The target is the ribonuclease P protein component from Actinomycetaceae.

Target sequence: MLSSDHRMRRSEDFAAAFSGVRGNSRRLQVAIGENHAADEITGPHPVRVGFAVSKKVGNSVVRHRLTRQLRHIVREKLGELNDGECVVVRAFPAANGSTYAQLTADFDRALHRARKQQTGQRTRRN

Starting minibinder sequence: HIDYEEYIKALERMLKFFASSPDVDWEDPEAKKAYKQIKKRLKNFKKGKLSRSELRKFFADAYYAIYEYAGIDGDTEEEQELISLMARLWKKLN

Structure prediction before any mutation:
Amino acid sequence: MLSSDHRMRRSEDFAAAFSGVRGNSRRLQVAIGENHAADEITGPHPVRVGFAVSKKVGNSVVRHRLTRQLRHIVREKLGELNDGECVVVRAFPAANGSTYAQLTADFDRALHRARKQQTGQRTRRN
Amino acid sequence: HIDYEEYIKALERMLKFFASSPDVDWEDPEAKKAYKQIKKRLKNFKKGKLSRSELRKFFADAYYAIYEYAGIDGDTEEEQELISLMARLWKKLN
């Protein structure tokens, strides 16, 4: 489970992430933004990670299990995320029934695609 | 200066999307509560201006609720347009 320092709790952080860059894979989207208005000058906050598993993915049991799997994946990948960032991992319906290995590979793919958008004029996949 | 009318119009679209989305579980008390709170806060916003900070919080809450309870994910052109609108207006508040 992610530590409390890394858990996203504020709607503003979710909005910042969804308004930033994003990368898609088959099962997951990774959205990355920064929320300067929340806590601007005390230094960069630890990266904050949130999860958005829509009801289209499955019932509450499926969604809870997916969220738990994604939390474990992100915990192992915190070193690839940057302080000061708000990161939201979204699950698409294809994530239902996926293995941990599939979700991990999709996270890596989506993260790398989001990073490419962040550094360049690389536009959109959608 | 904030163009409050464009935020009111966007929040109305968000509320209508929420109300009509087949993905909302109306048996979930949290989803019902989120919808009712957005509706009430929009009504109050129309009666009087919010500060930038208050509008930022309200808009962010509504933005989050659209993803969490109404299941927006960009499957349709309508959803893609609403996602783009929310992102643009959020950026203007920051």
């Amino acid at each position: 489970m992610l530590s409390s320092d890394h858990r996203m709790r504020r709607s503003e952080d979710f909005a910042a992430a969804f308004s930033g860059v994003r990368g898609n894979s088959r099962r997951l989207q990774v959205a990355i933004g920064e929320n300067h208005a929340a806590d601007e000058i005390t230094g960069p906050h630890p990266v904050r990670v949130g999860f958005a598993v829509s009801k289209k993915v499955g019932n509450s049991v499926v969604r809870h299990r997916l969220t738990r799997q994604l939390r474990h994946i992100v915990r192992e990948k915190l070193g690839e995320l940057n302080d000061g960032e708000c990161v939201v991992v979204r699950a698409f319906p294809a994530a239902n029934g996926s293995t941990y290995a599939q979700l991990t590979a999709d996270f890596d793919r989506a993260l790398h695609r989001a990073r490419k958008q962040q550094t360049g004029q690389r536009t959109r996949r959608n | 200066h904030i163009d409050y009318e464009e935020y009111i119009k966007a929040l109305e679209r968000m509320l209508k999307f929420f109300a009509s989305s087949p993905d909302v579980d109306w048996e979930d008390p949290e989803a019902k509560k989120a919808y009712k709170q957005i509706k009430k806060r929009l009504k109050n916003f129309k009666k009087g201006k919010l500060s930038r900070s208050e509008l930022r919080k309200f808009f962010a809450d509504a933005y989050y609720a659209i993803y969490e309870y109404a299941g927006i994910d960009g499957d349709t052109e309508e959803e893609q347009e609403l996602i783009s609108l929310m992102a643009r207006l959020w950026k203007k508040l920051n």

All structures and binding outcomes here are computational predictions, and none has been measured.

## Variant 1

Is Y67->D bad news for binding?

Result: Yes, predicted binding suffers greatly. In binder helix 3, Y67 rests against the target's F18 and R90, whereas the aspartate variant cannot be placed reliably on the target. Losing the ring's broad contact surface probably costs more than this sequence can absorb. The starting design remains the parent sequence.

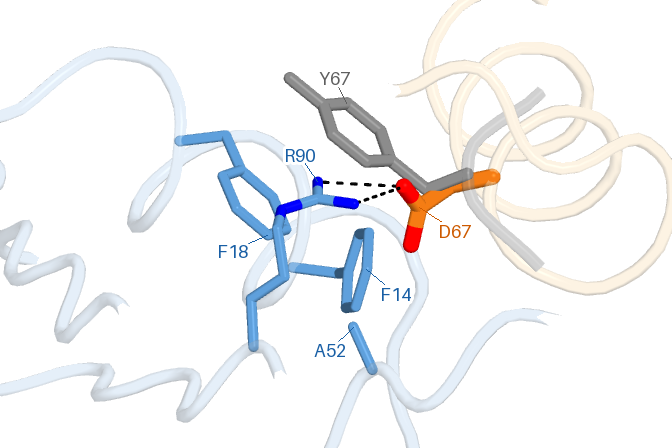
Y67->D, with the old side chain in gray, the new one in orange and target residues F14, F18, A52 and R90 in blue. In every panel, a dashed line is a polar contact in that particular model; the text goes by what most predictions agree on, which may be fewer bonds.

## Variant 2

Does I83->M/W90->F make the binder less effective?

Result: No, it is predicted to be more effective, and both substitutions enter the parent sequence. In helix 4, M83 only grazes target R22, as isoleucine does. F90 keeps tryptophan's contacts with target E12, A15 and A16 but loses S19, while binder R56 gains a salt bridge to target E12 and binder K57 packs against it. The smaller ring may fit this alanine-rich patch better, though neither substitution is tested alone.

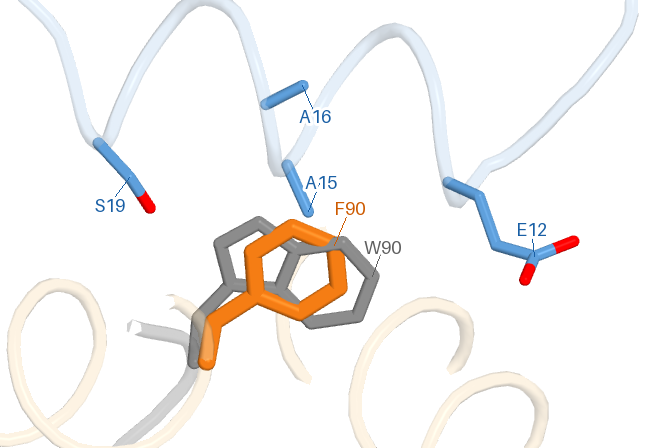
W90->F beside target E12, A15, A16 and S19.

## Variant 3

How should Y64->E/D73->E compare with the parent sequence?

Result: Binding is expected to be severely impaired. Binder Y64 lies against target F14, and the loop residue D73 forms a salt bridge with target K56. With two glutamates, no dependable bound structure emerges. Disturbing either contact could be responsible, and the pair is dropped.

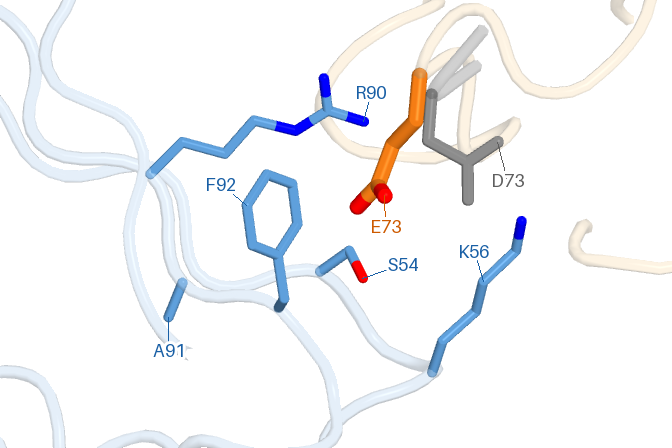
D73->E, overlaid on the parent's pose, with target S54, K56, R90, A91 and F92.

## Variant 4

Does Y63->M/Y64->E spell trouble for binding?

Result: Yes, computed binding falls sharply, and the parent sequence stands. Binder Y63 touches target A15 and F18 and hydrogen-bonds to S19, while its neighbor Y64 covers target F14. The variant's placement is too uncertain to show new contacts. Suspicion falls on E64, shared with variant 3, although it is not isolated.

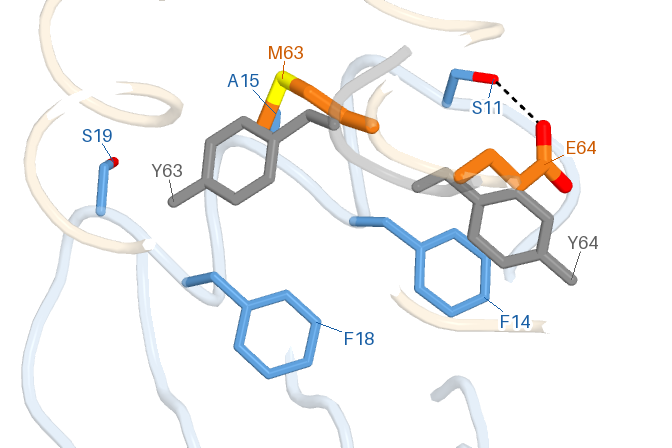
Y63->M/Y64->E with target S11, F14, A15, F18 and S19.

## Variant 5

Does D23->P weaken the binder?

Result: No, it is modelled as about equally effective. Proline in this binder loop keeps contact with target K56 but gives up aspartate's salt bridge, suggesting that this charge pair contributes little. The parent sequence keeps D23.

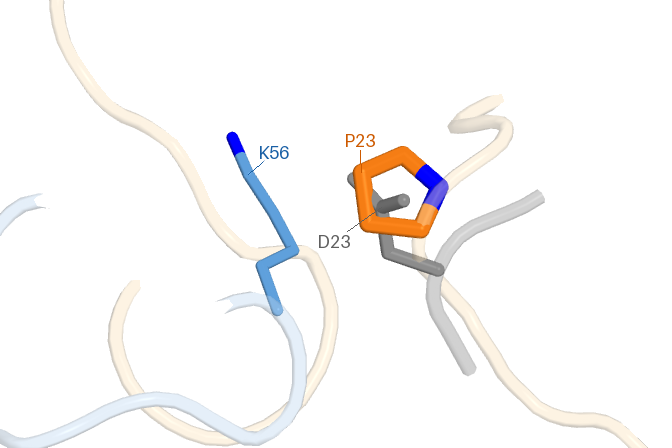
D23->P next to target K56.

## Variant 6

What is the expected outcome of Y64->E/K91->R?

Result: Predicted binding is far poorer, so neither substitution is kept. In the parent, binder Y64 meets target F14 and binder K91 meets target S19, but the variant finds no convincing arrangement. Since arginine preserves lysine's charge, replacing an aromatic ring with a carboxylate seems the likelier cause.

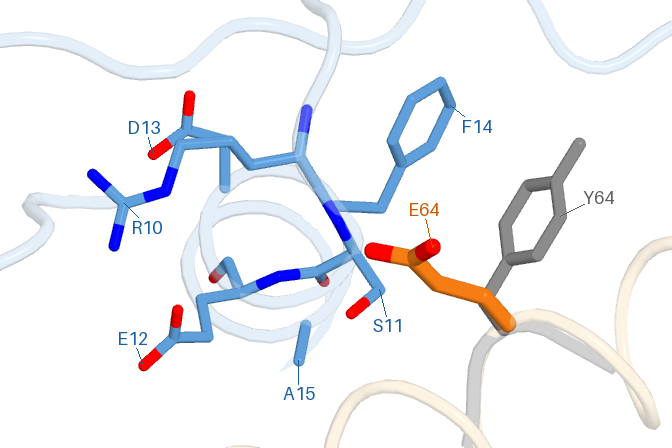
Y64->E, overlaid on the parent's pose, with target residues R10 through A15.

## Variant 7

Is D23->K/Y64->E a setback for binding?

Result: Yes, a large one is predicted, with no trustworthy complex, and the pair is discarded. Lysine puts a positive charge where binder D23 pairs with target K56, and glutamate removes the ring against target F14. Repulsion may contribute, but four poor variants sharing E64 suggest that this parent depends on Y64.

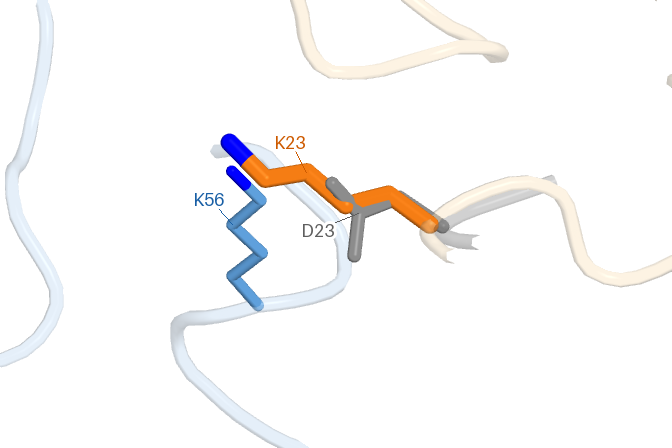
D23->K, overlaid on the parent's pose, near target K56.

## Variant 8

Does A87->L/F90->Q leave the binder less effective?

Result: Yes, far less in the prediction, and the parent sequence is unchanged. Binder A87 sits against target S19, and binder F90 against target E12, A15 and A16. Leucine may crowd the first site, and polar glutamine may suit the alanines poorly, but there is no reliable structure to tell these explanations apart.

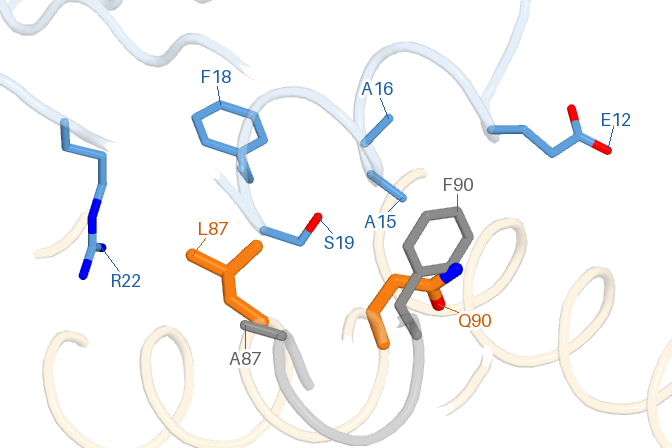
A87->L/F90->Q with target E12, A15, A16, F18, S19 and R22.

## Variant 9

How should D61->Y/F90->W fare against the parent sequence?

Result: Much weaker binding is expected, and both substitutions are rejected. Binder D61 hydrogen-bonds to target S11, which tyrosine merely brushes. W90 reaches the same target residues as F90, and packing against target E12 shifts from binder K57 to R56. The lost hydrogen bond is a plausible cause, though the larger ring at 90 may share the blame.

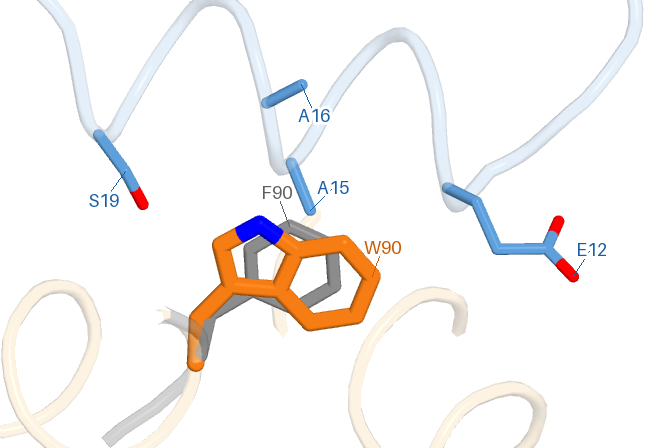
F90->W against target E12, A15, A16 and S19.

## Variant 10

Is K57->H/Y67->I bad for binding?

Result: Yes, modelled binding declines, so the parent sequence stays. Binder H57 keeps contact with target E12 and adds a hydrogen bond to it. Binder I67 still touches target F18 but no longer reaches target R90, a loss that may outweigh the new bond.

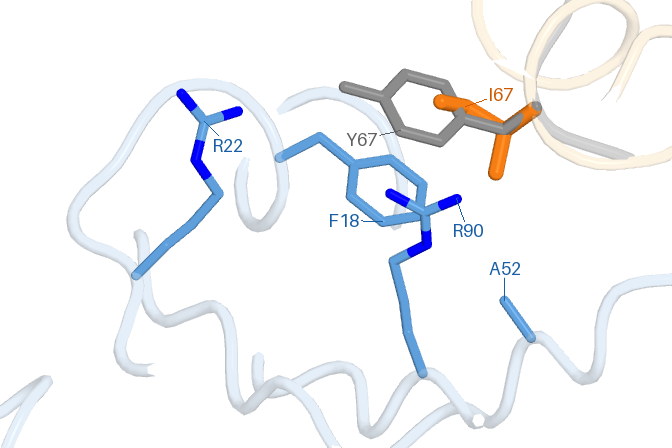
Y67->I among target F18, R22, A52 and R90.

## Variant 11

Does D25->G loosen the binder's hold?

Result: Yes, predicted binding is weaker, and D25 is retained. This binder loop residue only skims target K55, and glycine makes no consistent contact. So small a difference hardly explains the outcome; added flexibility or the loss of a negative charge might matter.

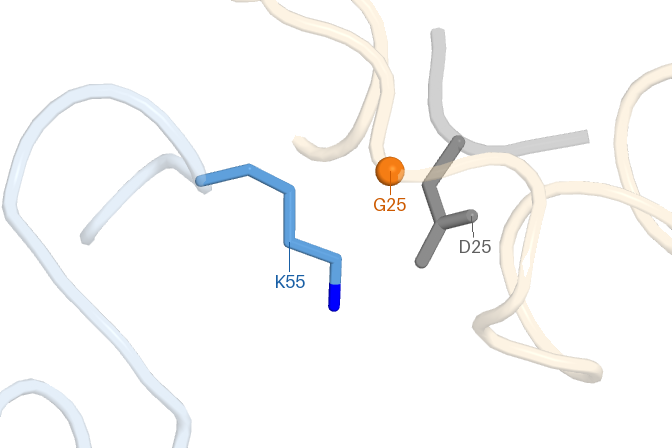
D25->G near target K55.

## Variant 12

What should we expect from D61->T/Y67->V?

Result: Computed binding is heavily impaired, and the pair is set aside. Binder T61 loses the hydrogen bond to target S11, while binder V67 keeps target F18 but loses R90. These losses echo variants 9 and 10, suggesting that both contacts are useful.

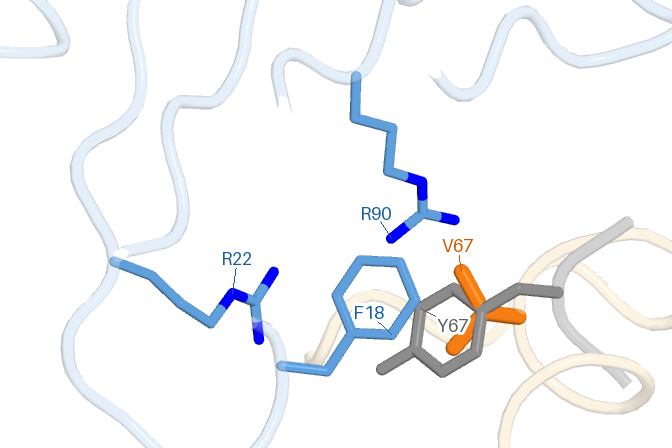
Y67->V with target F18, R22 and R90.

## Variant 13

Is Y67->D bad news now that the parent sequence carries M83 and F90?

Result: Yes, predicted binding again drops steeply, and Y67 stays. This time binder D67 has a defined position, touching target F18 and forming a salt bridge with target R90, but binder Y63 loses its hydrogen bond to target S19. The salt bridge apparently cannot repay the lost ring and hydrogen bond in these surroundings.

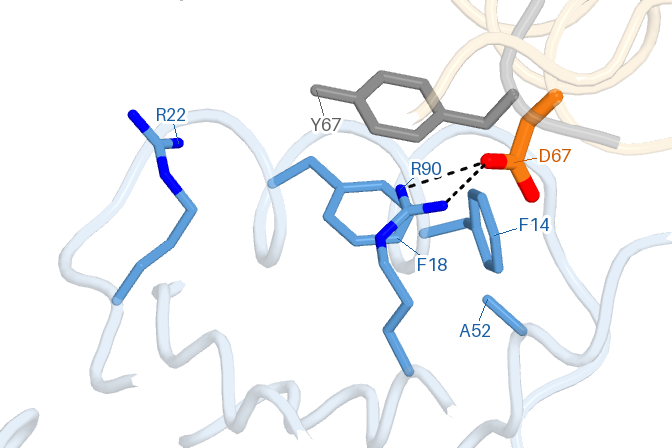
Y67->D among target F14, F18, R22, A52 and R90.

## Variant 14

Does Y63->M/Y67->D make the binder less effective?

Result: No, it is predicted to bind better, and both substitutions join the parent sequence. Binder M63 keeps contact with target A15 and F18, without the hydrogen bond to S19. Binder D67 touches target F14 and pairs with target R90, while binder M83 and M86 now close onto target F18. Binder I72 loses its backbone hydrogen bond to target R90, and binder F90 loses target E12.

Only M63 separates this from variant 13, so the value of D67 depends on its neighbor one helical turn away. Flexible methionine may let the helices settle around target F18 in a way that tyrosine prevents.

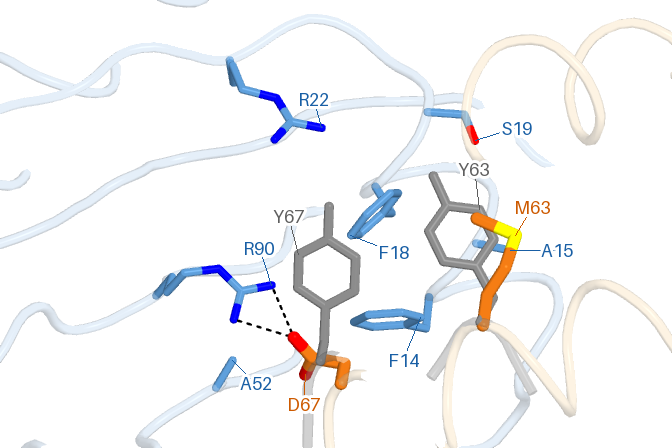
Y63->M/Y67->D with target F14, A15, F18, S19, R22, A52 and R90.

## Variant 15

How should M63->Y/F90->W compare with the new parent sequence?

Result: Binding is expected to be far worse, and neither reversal is kept. Binder M63 and F90 together cover target A15, A16 and F18, and with bulkier replacements no credible complex forms. The variant recreates the unfavorable Y63 and D67 pairing, which may be explanation enough, though W90 could add to it.

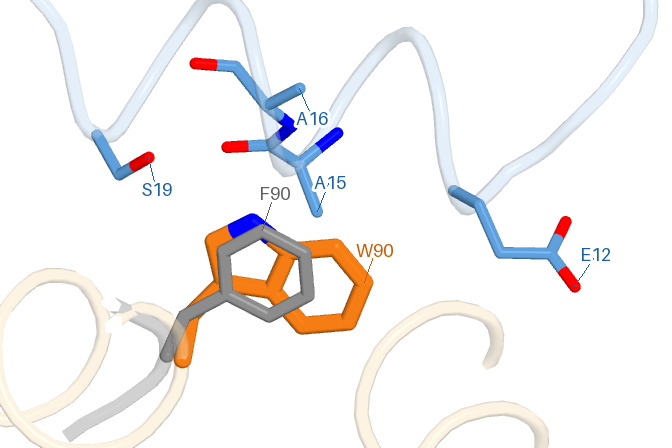
F90->W near target E12, A15, A16 and S19.

## Variant 16

Does Y64->E/D73->E hurt binding in this parent sequence?

Result: No, the predicted effect is about neutral, and the parent sequence is retained. Binder E64 keeps contact with target F14 and adds S11. Binder E73 loses the salt bridge to target K56, only brushing it and S54, while binder F90 regains target E12. The same pair is very damaging in variant 3, so the arrangement with M63 and D67 appears less reliant on these two side chains.

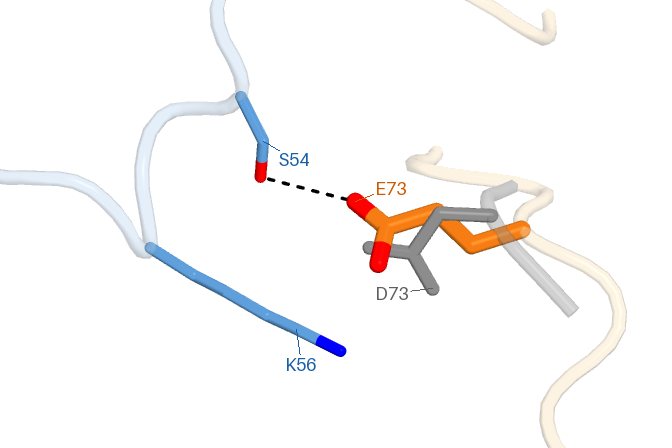
D73->E beside target S54 and K56.

## Variant 17

Does F90->M reduce the binder's effectiveness?

Result: Yes, drastically in the prediction, so F90 stays. Its ring lies across target A15 and A16, whereas the methionine variant has no well-defined bound position. Hydrophobicity alone seems insufficient: a flat, rigid ring probably covers these small side chains better than a flexible chain does.

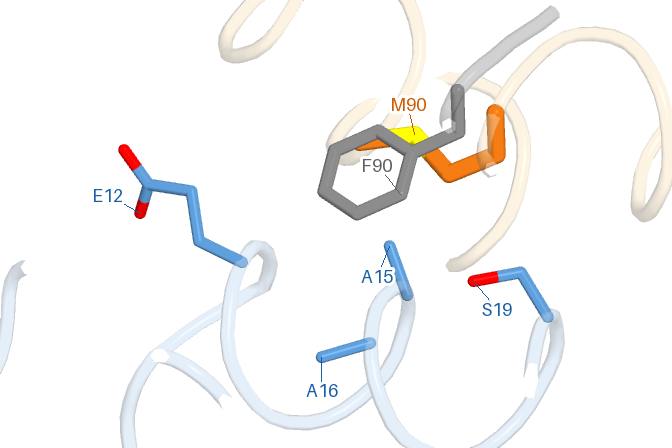
F90->M with target E12, A15, A16 and S19.

## Variant 18

What is the expected effect of D23->Y?

Result: Predicted binding improves, and Y23 is adopted. In this parent, binder D23 only grazes target K55 and K56, while tyrosine packs against both, plausibly along their hydrocarbon stems. Backbone hydrogen bonds also appear from binder G71, I72 and A87 to target K56, R90 and S19, respectively.

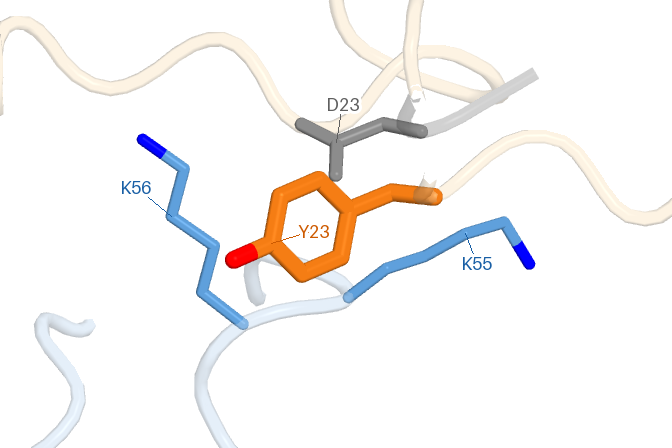
D23->Y beside target K55 and K56.

## What the predictions favor

Variant 18 is the best design overall and is predicted to bind far better than the start. It carries D23->Y/Y63->M/Y67->D/I83->M/W90->F.

Final sequence: HIDYEEYIKALERMLKFFASSPYVDWEDPEAKKAYKQIKKRLKNFKKGKLSRSELRKFFADAMYAIDEYAGIDGDTEEEQELMSLMARLFKKLN

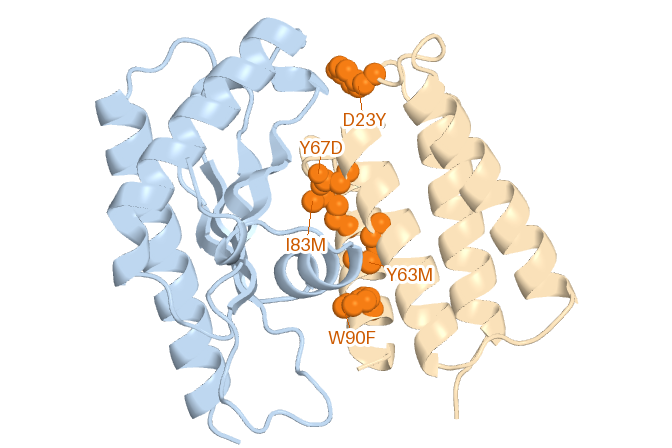
The final complex, with the target in pale blue, the binder in pale orange and side chains that differ from the start as orange spheres.

The predictions favor nonpolar cover for target A15, A16 and F18: phenylalanine at binder position 90 over the alanines, and binder M63, M83, M86 and A87 around F18. Binder D67 suits target R90 when accompanied by M63. Binder Y64 covers target F14, although glutamate is tolerated there once M63 and D67 are present.

Around this core, the favored design pairs binder D61 with target S11 and binder R56 with target E12. Binder Y23 lays an aromatic ring against target K55 and K56, while binder D73, D75 and E79 offer negative charges to that same K56.

The predictions argue against combining binder Y63 with D67, and against methionine at 90 or glycine at 25. With less certainty, because they are tested only in pairs, they also discourage replacing D61, isoleucine or valine at 67, leucine at 87, and glutamine or tryptophan at 90.